The target was a bacterial N-acetyltransferase domain-containing protein.

Target sequence: MSASNEDPFRVEVLGPQHERTSFESGVEPLDRYFRMQAGQDARKNIAAPFVLVLPDGAIAGYYTLSATAVDIGEWPTQTIRKLPRYPLIPATLLGRLAIDRRYRGAGHGRYLLADALSRCVRSEIASFAVVVDAKDEDARRFYQRESFLPFPDQPMKIFRPMADIAELFK

Starting minibinder sequence: MQELIEELQRIYAAIEADEGFSDAGKAWIQGFAQYLIDKARADSSPEMVEIIRWLIRILRGFTRHIRNVARALKGQ

Folding the sequences together gives this model.
């Protein structure tokens, strides 16, 4: 059977069937989180981890989503100019996104990002933007190429408005 | 490698003409396709040929994912 209409990868909610101990992105905080904390966060509803699974069962990458809110004063003025003056603006945290070093440079990060953004756009829970705390300069550049914008005075904290994200999928 | 570049160019052109995507969606897919073309032109080694072949599969999955989400949002 031809695989042209079947995606050889799938993104799944992290579960007990996923082998995490061999995952290695090369960014120690992201690797330690995935191996040791992501399962607990899922069970306690602190973050929702998702994994990219290859046909052989290997995990090529992961990301997490969680609900958050950002103080209205942190946003660029032009971004919030027409919003109600609520003290906290609801957002979705894309808390982590990591690719195993064996698969880095192969487009898996863009695939995972598309999956994450698609879930955010389809959610019934209101969210003004997706927010990321970039761990390093490589991460910041990745998201910058994907049209994420920096918060004022916080160069590693970045966001993309949900309205802009929704345009990708129209 | 030339064959793969031509495939990427065909994907790029097909997306440009596809009225099923928004302008933002087309730009996103075409940006990925152009990135792959640039990568393929910069390195023609046999190892890069296999990497690009794999990346084209990912680009096609990326394209399908965007289309599937767009359809779901329209209730199709």
């Amino acid at each position: 059977m031809s695989a042209s209409n079947e995606d050889p990868f799938r993104v799944e909610v992290l579960g007990p069937q996923h082998e995490r101990t061999s995952f290695e992105s090369g960014v120690e905080p992201l690797d330690r989180y995935f191996r040791m904390q992501a399962g607990q966060d899922a069970r306690k509803n602190i973050a929702a981890p998702f994994v990219l699974v290859l046909p052989d069962g290997a995990i090529a990458g992961y990301y997490t989503l969680s609900a958050t809110a950002v103080d209205i004063g942190e946003w660029p003025t032009q971004t919030i100019r027409k919003l109600p003056r609520y003290p906290l603006i609801p957002a979705t945290l894309l808390g982590r996104l990591a690719i195993d070093r064996r698969y880095r440079g192969a487009g898996h990060g863009r695939y995972l990002l598309a999956d994450a953004l698609s879930r955010c756009v389809r959610s019934e829970i209101a969210s003004f933007a997706v927010v990321v705390d970039a761990k390093d300069e490589d991460a910041r550049r990745f998201y910058q190429r994907e049209s994420f914008l920096p918060f004022p005075d916080q160069p590693m904290k970045i966001f993309r408005p949900m309205a802009d994200i929704a345009e990708l999928f129209k | 490698m030339q064959e793969l570049i031509e495939e990427l160019q065909r994907i790029y052109a097909a997306i440009e003409a596809d009225e099923g995507f928004s302008d933002a969606g087309k730009a996103w897919i075409q940006g990925f396709a152009q990135y792959l073309i640039d990568k393929a032109r910069a390195d023609s080694s046999p190892e890069m040929v296999e990497i690009i072949r794999w990346l084209i599969r990912i680009l096609r999955g990326f394209t399908r994912h965007i289309r599937n989400v767009a359809r779901a949002l329209k209730g199709q």

All structures and outcomes below were computed, and none was confirmed by experiment.

## Design 1: positions 62 and 66

The binder received glutamate in place of Phe62 and threonine in place of Ile66, both in helix 3. Phe62 had rested against target Arg110 and Ala114, and Ile66 against target Phe169. Relative to the starting baseline, the pair was predicted to strongly disfavor complex formation. No reliable bound arrangement emerged. Polar groups probably suited this largely nonpolar patch poorly, although the changes were not separated.

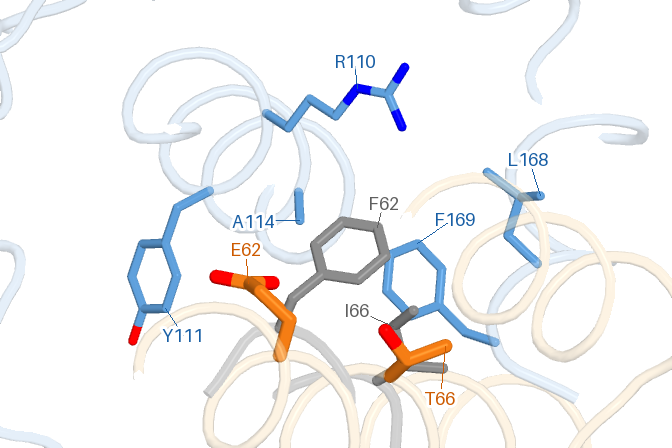
Glutamate in place of Phe62 and threonine in place of Ile66, overlaid on the baseline pose, with old side chains gray, new ones orange, and target Arg110, Tyr111, Ala114, Leu168 and Phe169 blue. The close-ups each come from a single predicted structure, whose polar contacts are dashed; a bond that most other predictions lack is treated as absent in the text.

## Design 2: position 63

Isoleucine went in place of Thr63, a binder helix 3 residue with no lasting target contact. Our calculations indicated that the change was roughly neutral toward complex formation, and it was not kept. Isoleucine found no steady partner either, suggesting that this position lay outside the interface.

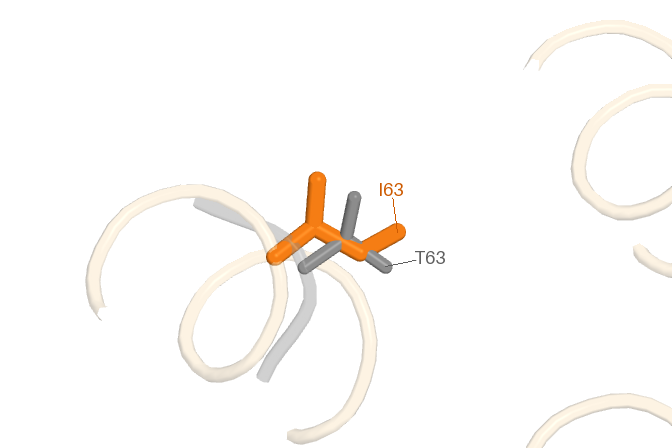
Isoleucine in place of binder Thr63, with no target residue near enough to draw.

## Design 3: positions 32 and 61

This binder carried asparagine in place of Phe32 and isoleucine in place of Gly61. Phe32, in helix 2, had leaned on target Arg110, while Gly61, in helix 3, had grazed target Asp7 and Tyr111. The variant was predicted to be less able to bind than the baseline. Its placement on the target was uncertain. Lost aromatic packing or crowding where glycine had left room could each have contributed.

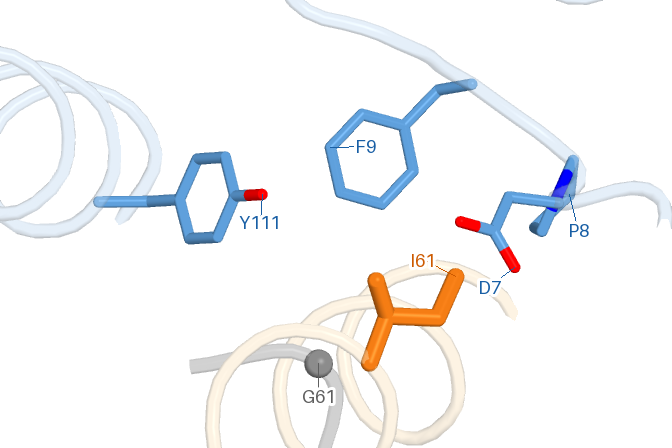
Isoleucine in place of binder Gly61, near target Asp7, Pro8, Phe9 and Tyr111.

## Design 4: positions 54 and 57

Binder helix 3 took glutamate in place of Trp54 and isoleucine in place of Arg57. Trp54 had lain against target Phe9 and His108, and Arg57 against target Pro8. According to the prediction, this variant bound better than the baseline, and both changes were carried forward.

Ile57 settled against target Phe9, while Glu54 held no steady contact. Target Ala106 now met binder Tyr35 instead of Leu55. A compact hydrophobic side chain may have covered Phe9 more comfortably than the bulky tryptophan, but neither change could be credited alone.

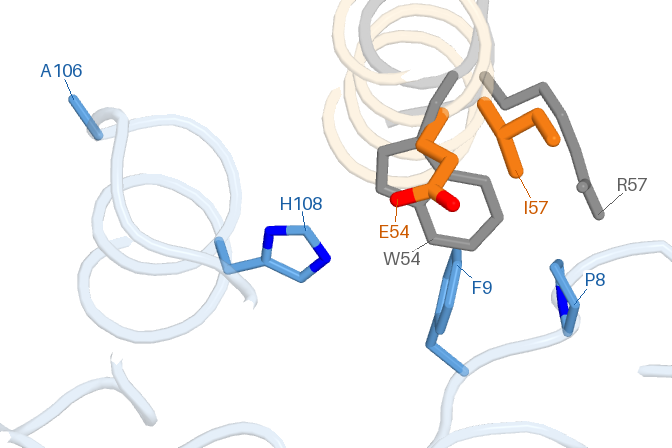
Glutamate in place of binder Trp54 and isoleucine in place of Arg57, with target Pro8, Phe9, Ala106 and His108.

## Design 5: position 66

Methionine went in place of binder Ile66, which had touched target Phe169. As a result, predicted affinity decreased. Methionine reached both Leu168 and Phe169 of the target, while binder Tyr35 lost target Ala106. The wider reach perhaps failed to repay the cost of ordering a more flexible side chain.

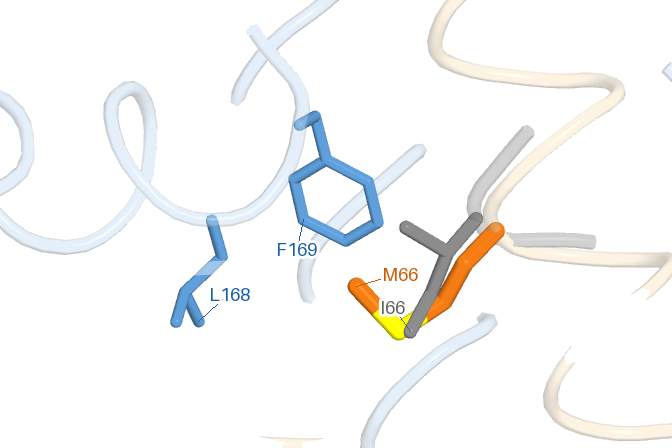
Methionine in place of binder Ile66, beside target Leu168 and Phe169.

## Design 6: positions 22 and 58

The binder received tryptophan in place of Ser22 and asparagine in place of Ile58. Ser22, in a loop, had hydrogen-bonded to the backbone of target Glu167 and Lys170. Ile58, in helix 3, had nestled among target Phe9, Gly107 and His108. Relative to the baseline, the pair seemed in the calculations to greatly disfavor complex formation. No dependable pose was found. Tryptophan probably could not mimic serine's close hydrogen bonding, and asparagine may have put an unsatisfied amide in a packed site.

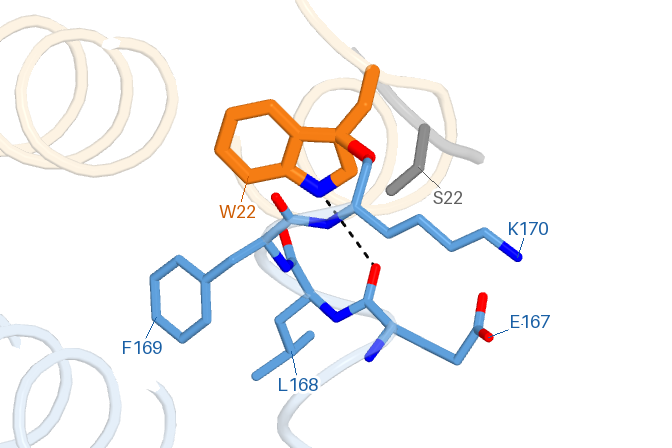
Tryptophan in place of binder Ser22, with target Glu167, Leu168, Phe169 and Lys170.

## Design 7: position 62

The only change was isoleucine in place of binder Phe62, whose ring had sat against target Arg110, Tyr111 and Ala114. Our calculations indicated that this strongly disfavored complex formation. The binder could not be placed with confidence. Hydrophobicity alone was apparently insufficient, and this stretch of target helix probably needed the reach and flat face of the ring.

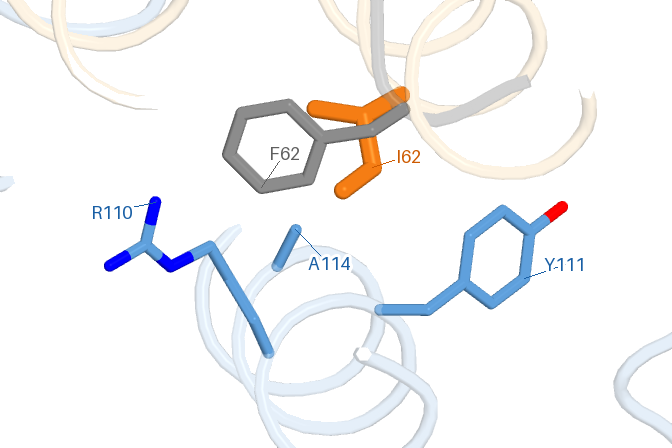
Isoleucine in place of binder Phe62, with target Arg110, Tyr111 and Ala114.

## Design 8: positions 58 and 64

Binder helix 3 took serine in place of Ile58 and leucine in place of Arg64. Ile58 had contacted target Phe9, Gly107 and His108, whereas Arg64 had only brushed target Glu6 and Asp7. The changes were expected to leave the binder less able to bind. Ser58 hydrogen-bonded to the backbone of target Ala106, and Leu64 had no stable partner. The new bond probably did not replace isoleucine's packing, though losing the positive charge may also have mattered.

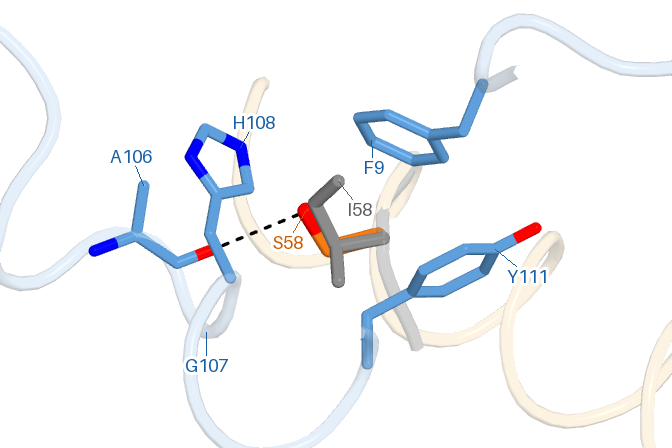
Serine in place of binder Ile58, among target Phe9, Ala106, Gly107, His108 and Tyr111.

## Design 9: positions 58 and 70

Tyrosine went in place of both Ile58 and Ala70 in binder helix 3. Ile58 had fitted against target Phe9, Gly107 and His108, and Ala70 against target Phe169. According to the prediction, the variant bound far worse than the baseline. It had no well-defined position on the target. Either ring may have been too large for its site, holding the helix away from the surface.

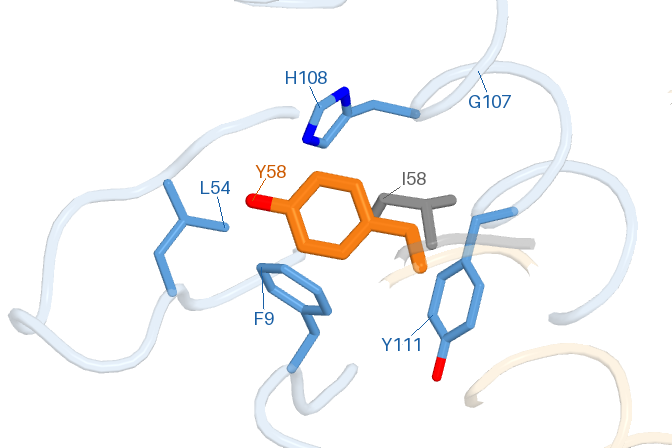
Tyrosine in place of binder Ile58, overlaid on the baseline pose, with target Phe9, Gly107, His108 and Tyr111.

## Design 10: positions 35 and 62

This binder had glycine in place of Tyr35 and lysine in place of Phe62. Tyr35, in helix 2, had touched target Ala106, and Phe62 had covered target Arg110, Tyr111 and Ala114. As a result of the pair, computed affinity fell sharply. No trustworthy complex emerged, as with the other replacements of Phe62. Losing the ring was a likely cause, possibly compounded by a positive charge near Arg110 and by glycine loosening helix 2.

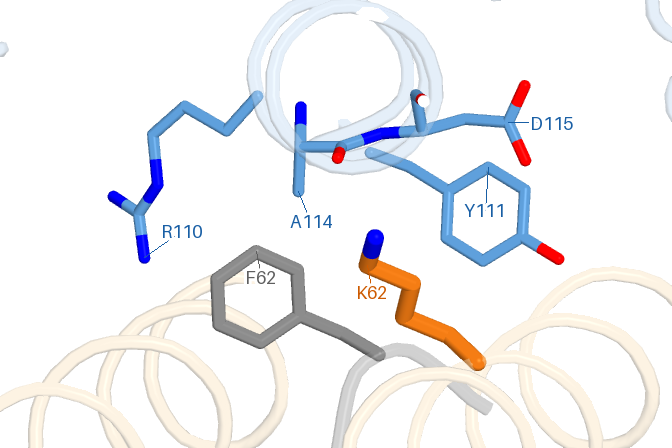
Lysine in place of binder Phe62, with target Arg110, Tyr111, Ala114 and Asp115.

## Design 11: position 64

Histidine went in place of binder Arg64, which had lightly touched Glu6 and Asp7 in a target loop. Relative to the baseline, the change was predicted to strongly disfavor complex formation.

His64 lay against target Glu6 and hydrogen-bonded to it. Binder Lys39 gained a hydrogen bond to the backbone of target Gly105, and binder Leu55 and His65 met target Ala106 and Ser118, respectively. However, binder Tyr35 lost target Ala106, and binder Phe62 lost target Arg110. Weaker attraction to the acidic loop may have contributed, but the contacts did not explain so large a decline.

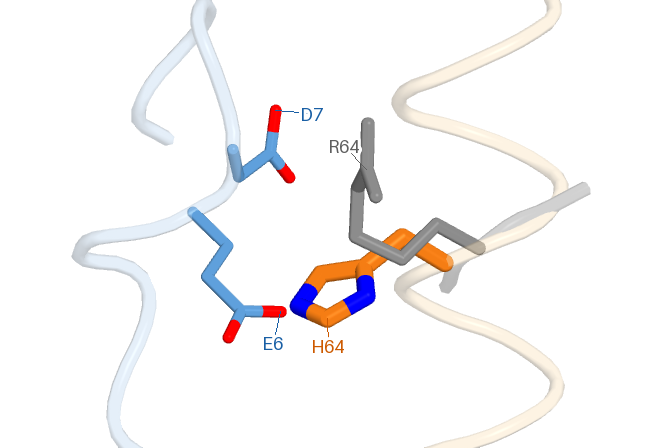
Histidine in place of binder Arg64, near target Glu6 and Asp7.

## Design 12: position 64

Lysine went in place of binder Arg64, which had skimmed target Glu6 and Asp7. Our calculations indicated that this disfavored complex formation. Lys64 only grazed Glu6, and binder Tyr35 and Phe62 again lost target Ala106 and Arg110, respectively. Since lysine kept the charge, arginine's longer reach and broad guanidinium group probably mattered too.

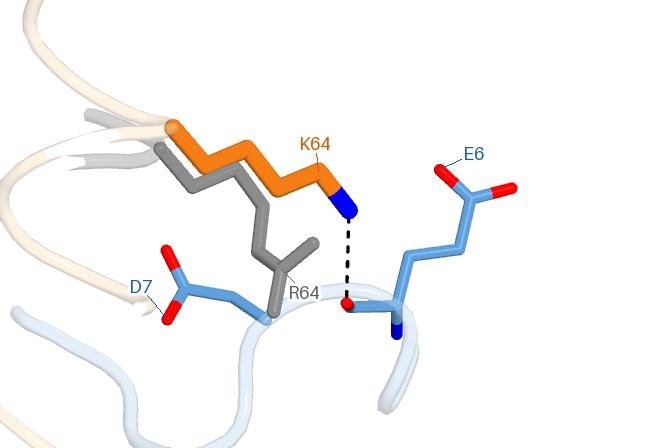
Lysine in place of binder Arg64, near target Glu6 and Asp7.

## Design 13: position 72

Glutamate went in place of Ala72, which had sat late in binder helix 3 without a steady target contact. The variant was predicted to be much better able to bind, and it became the baseline. Glu72 lay along target Arg122 and formed a salt bridge with it, while binder Tyr35 gained contact with target Arg110. Pairing opposite charges at the edge of the interface likely explained the gain.

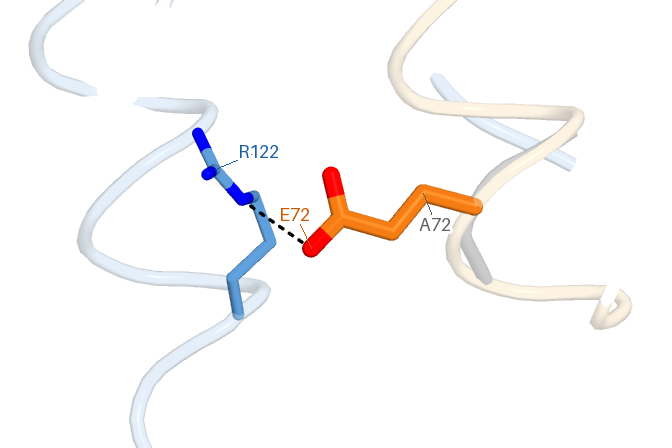
Glutamate in place of binder Ala72, beside target Arg122.

## Design 14: positions 35 and 55

The binder received aspartate in place of Tyr35 and glycine in place of Leu55. Tyr35 had rested on target Arg110, while Leu55, in helix 3, had made only glancing contact with target Gly105 and Gly107. According to the prediction, the variant bound far better than the baseline, and both changes were kept.

Asp35 formed salt bridges with target Arg110 and Arg145, and Gly55 just reached target Ala106. Binder Ile51 now met target Gly105 and Ala106, and binder Glu54 also met Ala106. The carboxylate probably suited the basic patch, and glycine may have let the target loop approach, but their shares were not isolated.

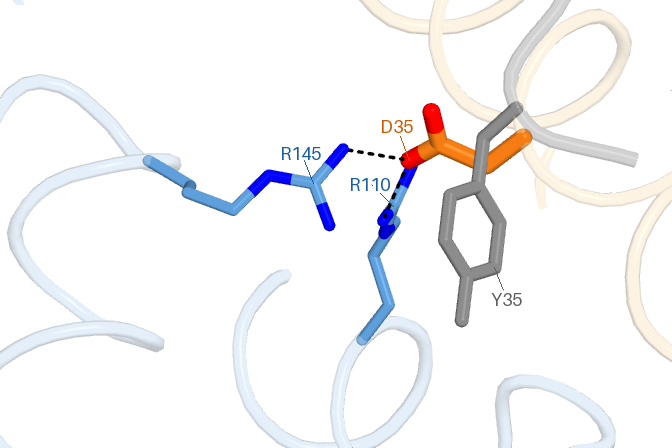
Aspartate in place of binder Tyr35, with target Arg110 and Arg145.

## Design 15: positions 55 and 69

Binder helix 3 took valine in place of Gly55 and tyrosine in place of Val69. Gly55 had brushed target Ala106, and Val69 had sat among target Ser118, Arg122 and Phe169. As a result of these changes, modelled affinity dropped steeply.

Val55 pressed against target Ala106. Tyr69 contacted target Val121, Arg122 and Phe169 and hydrogen-bonded to the Val121 backbone. Meanwhile, binder Ile51 lost target Gly105, and binder Glu54 lost both target Ala106 and a hydrogen bond to target His108. Added bulk at either position may have displaced the helix.

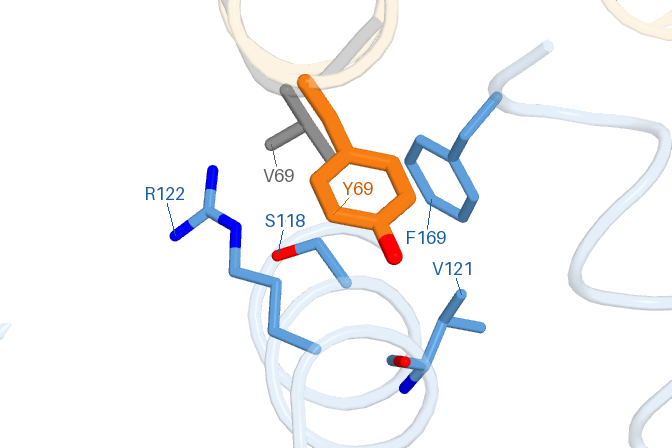
Tyrosine in place of binder Val69, with target Ser118, Val121, Arg122 and Phe169.

## Sequence and interface

Design 14 ranked highest overall, with a confidently modelled interface and predicted binding far better than the start. It carried aspartate in place of Tyr35, glutamate in place of Trp54, glycine in place of Leu55, isoleucine in place of Arg57 and glutamate in place of Ala72.

Final sequence: MQELIEELQRIYAAIEADEGFSDAGKAWIQGFAQDLIDKARADSSPEMVEIIREGIIILRGFTRHIRNVARELKGQ

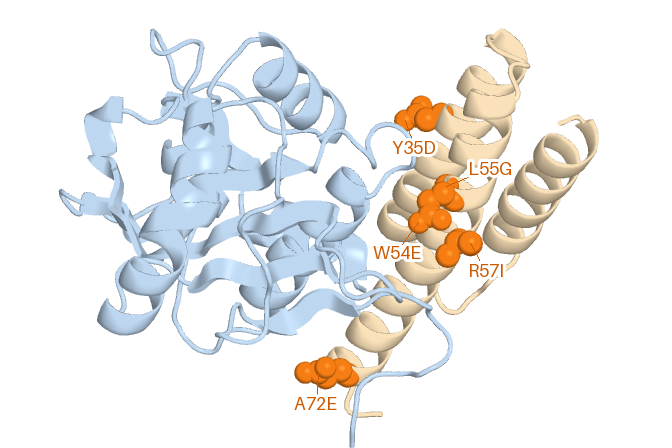
The whole final complex, with the target pale blue, the binder pale orange and side chains differing from the start as orange spheres.

The predictions favored a closely fitted hydrophobic center. The clearest requirement was the ring of binder Phe62 against target Arg110, Tyr111 and Ala114. Compact, branched side chains suited binder positions 57 and 58 near target Phe9, and 66 and 69 near target Phe169. The best binder also retained Phe32 against target Arg110 and a small hydrogen-bonding Ser22 by target Glu167 and Lys170. Its Trp28, never varied, covered target Ala114, Leu117, Leu168 and Phe169.

Around that center, the predictions favored complementary charges: binder Glu72 for target Arg122, binder Arg64 for salt bridges to target Glu6 and Asp7, and binder Asp35, tested only alongside Gly55, for target Arg110 and Arg145. They argued against replacing binder Phe62 or Arg64, and against methionine at 66. Less directly, paired changes argued against polar residues at 32, 58 or 66 and extra bulk at 22, 55, 58, 61, 69 or 70, even where a new hydrogen bond appeared.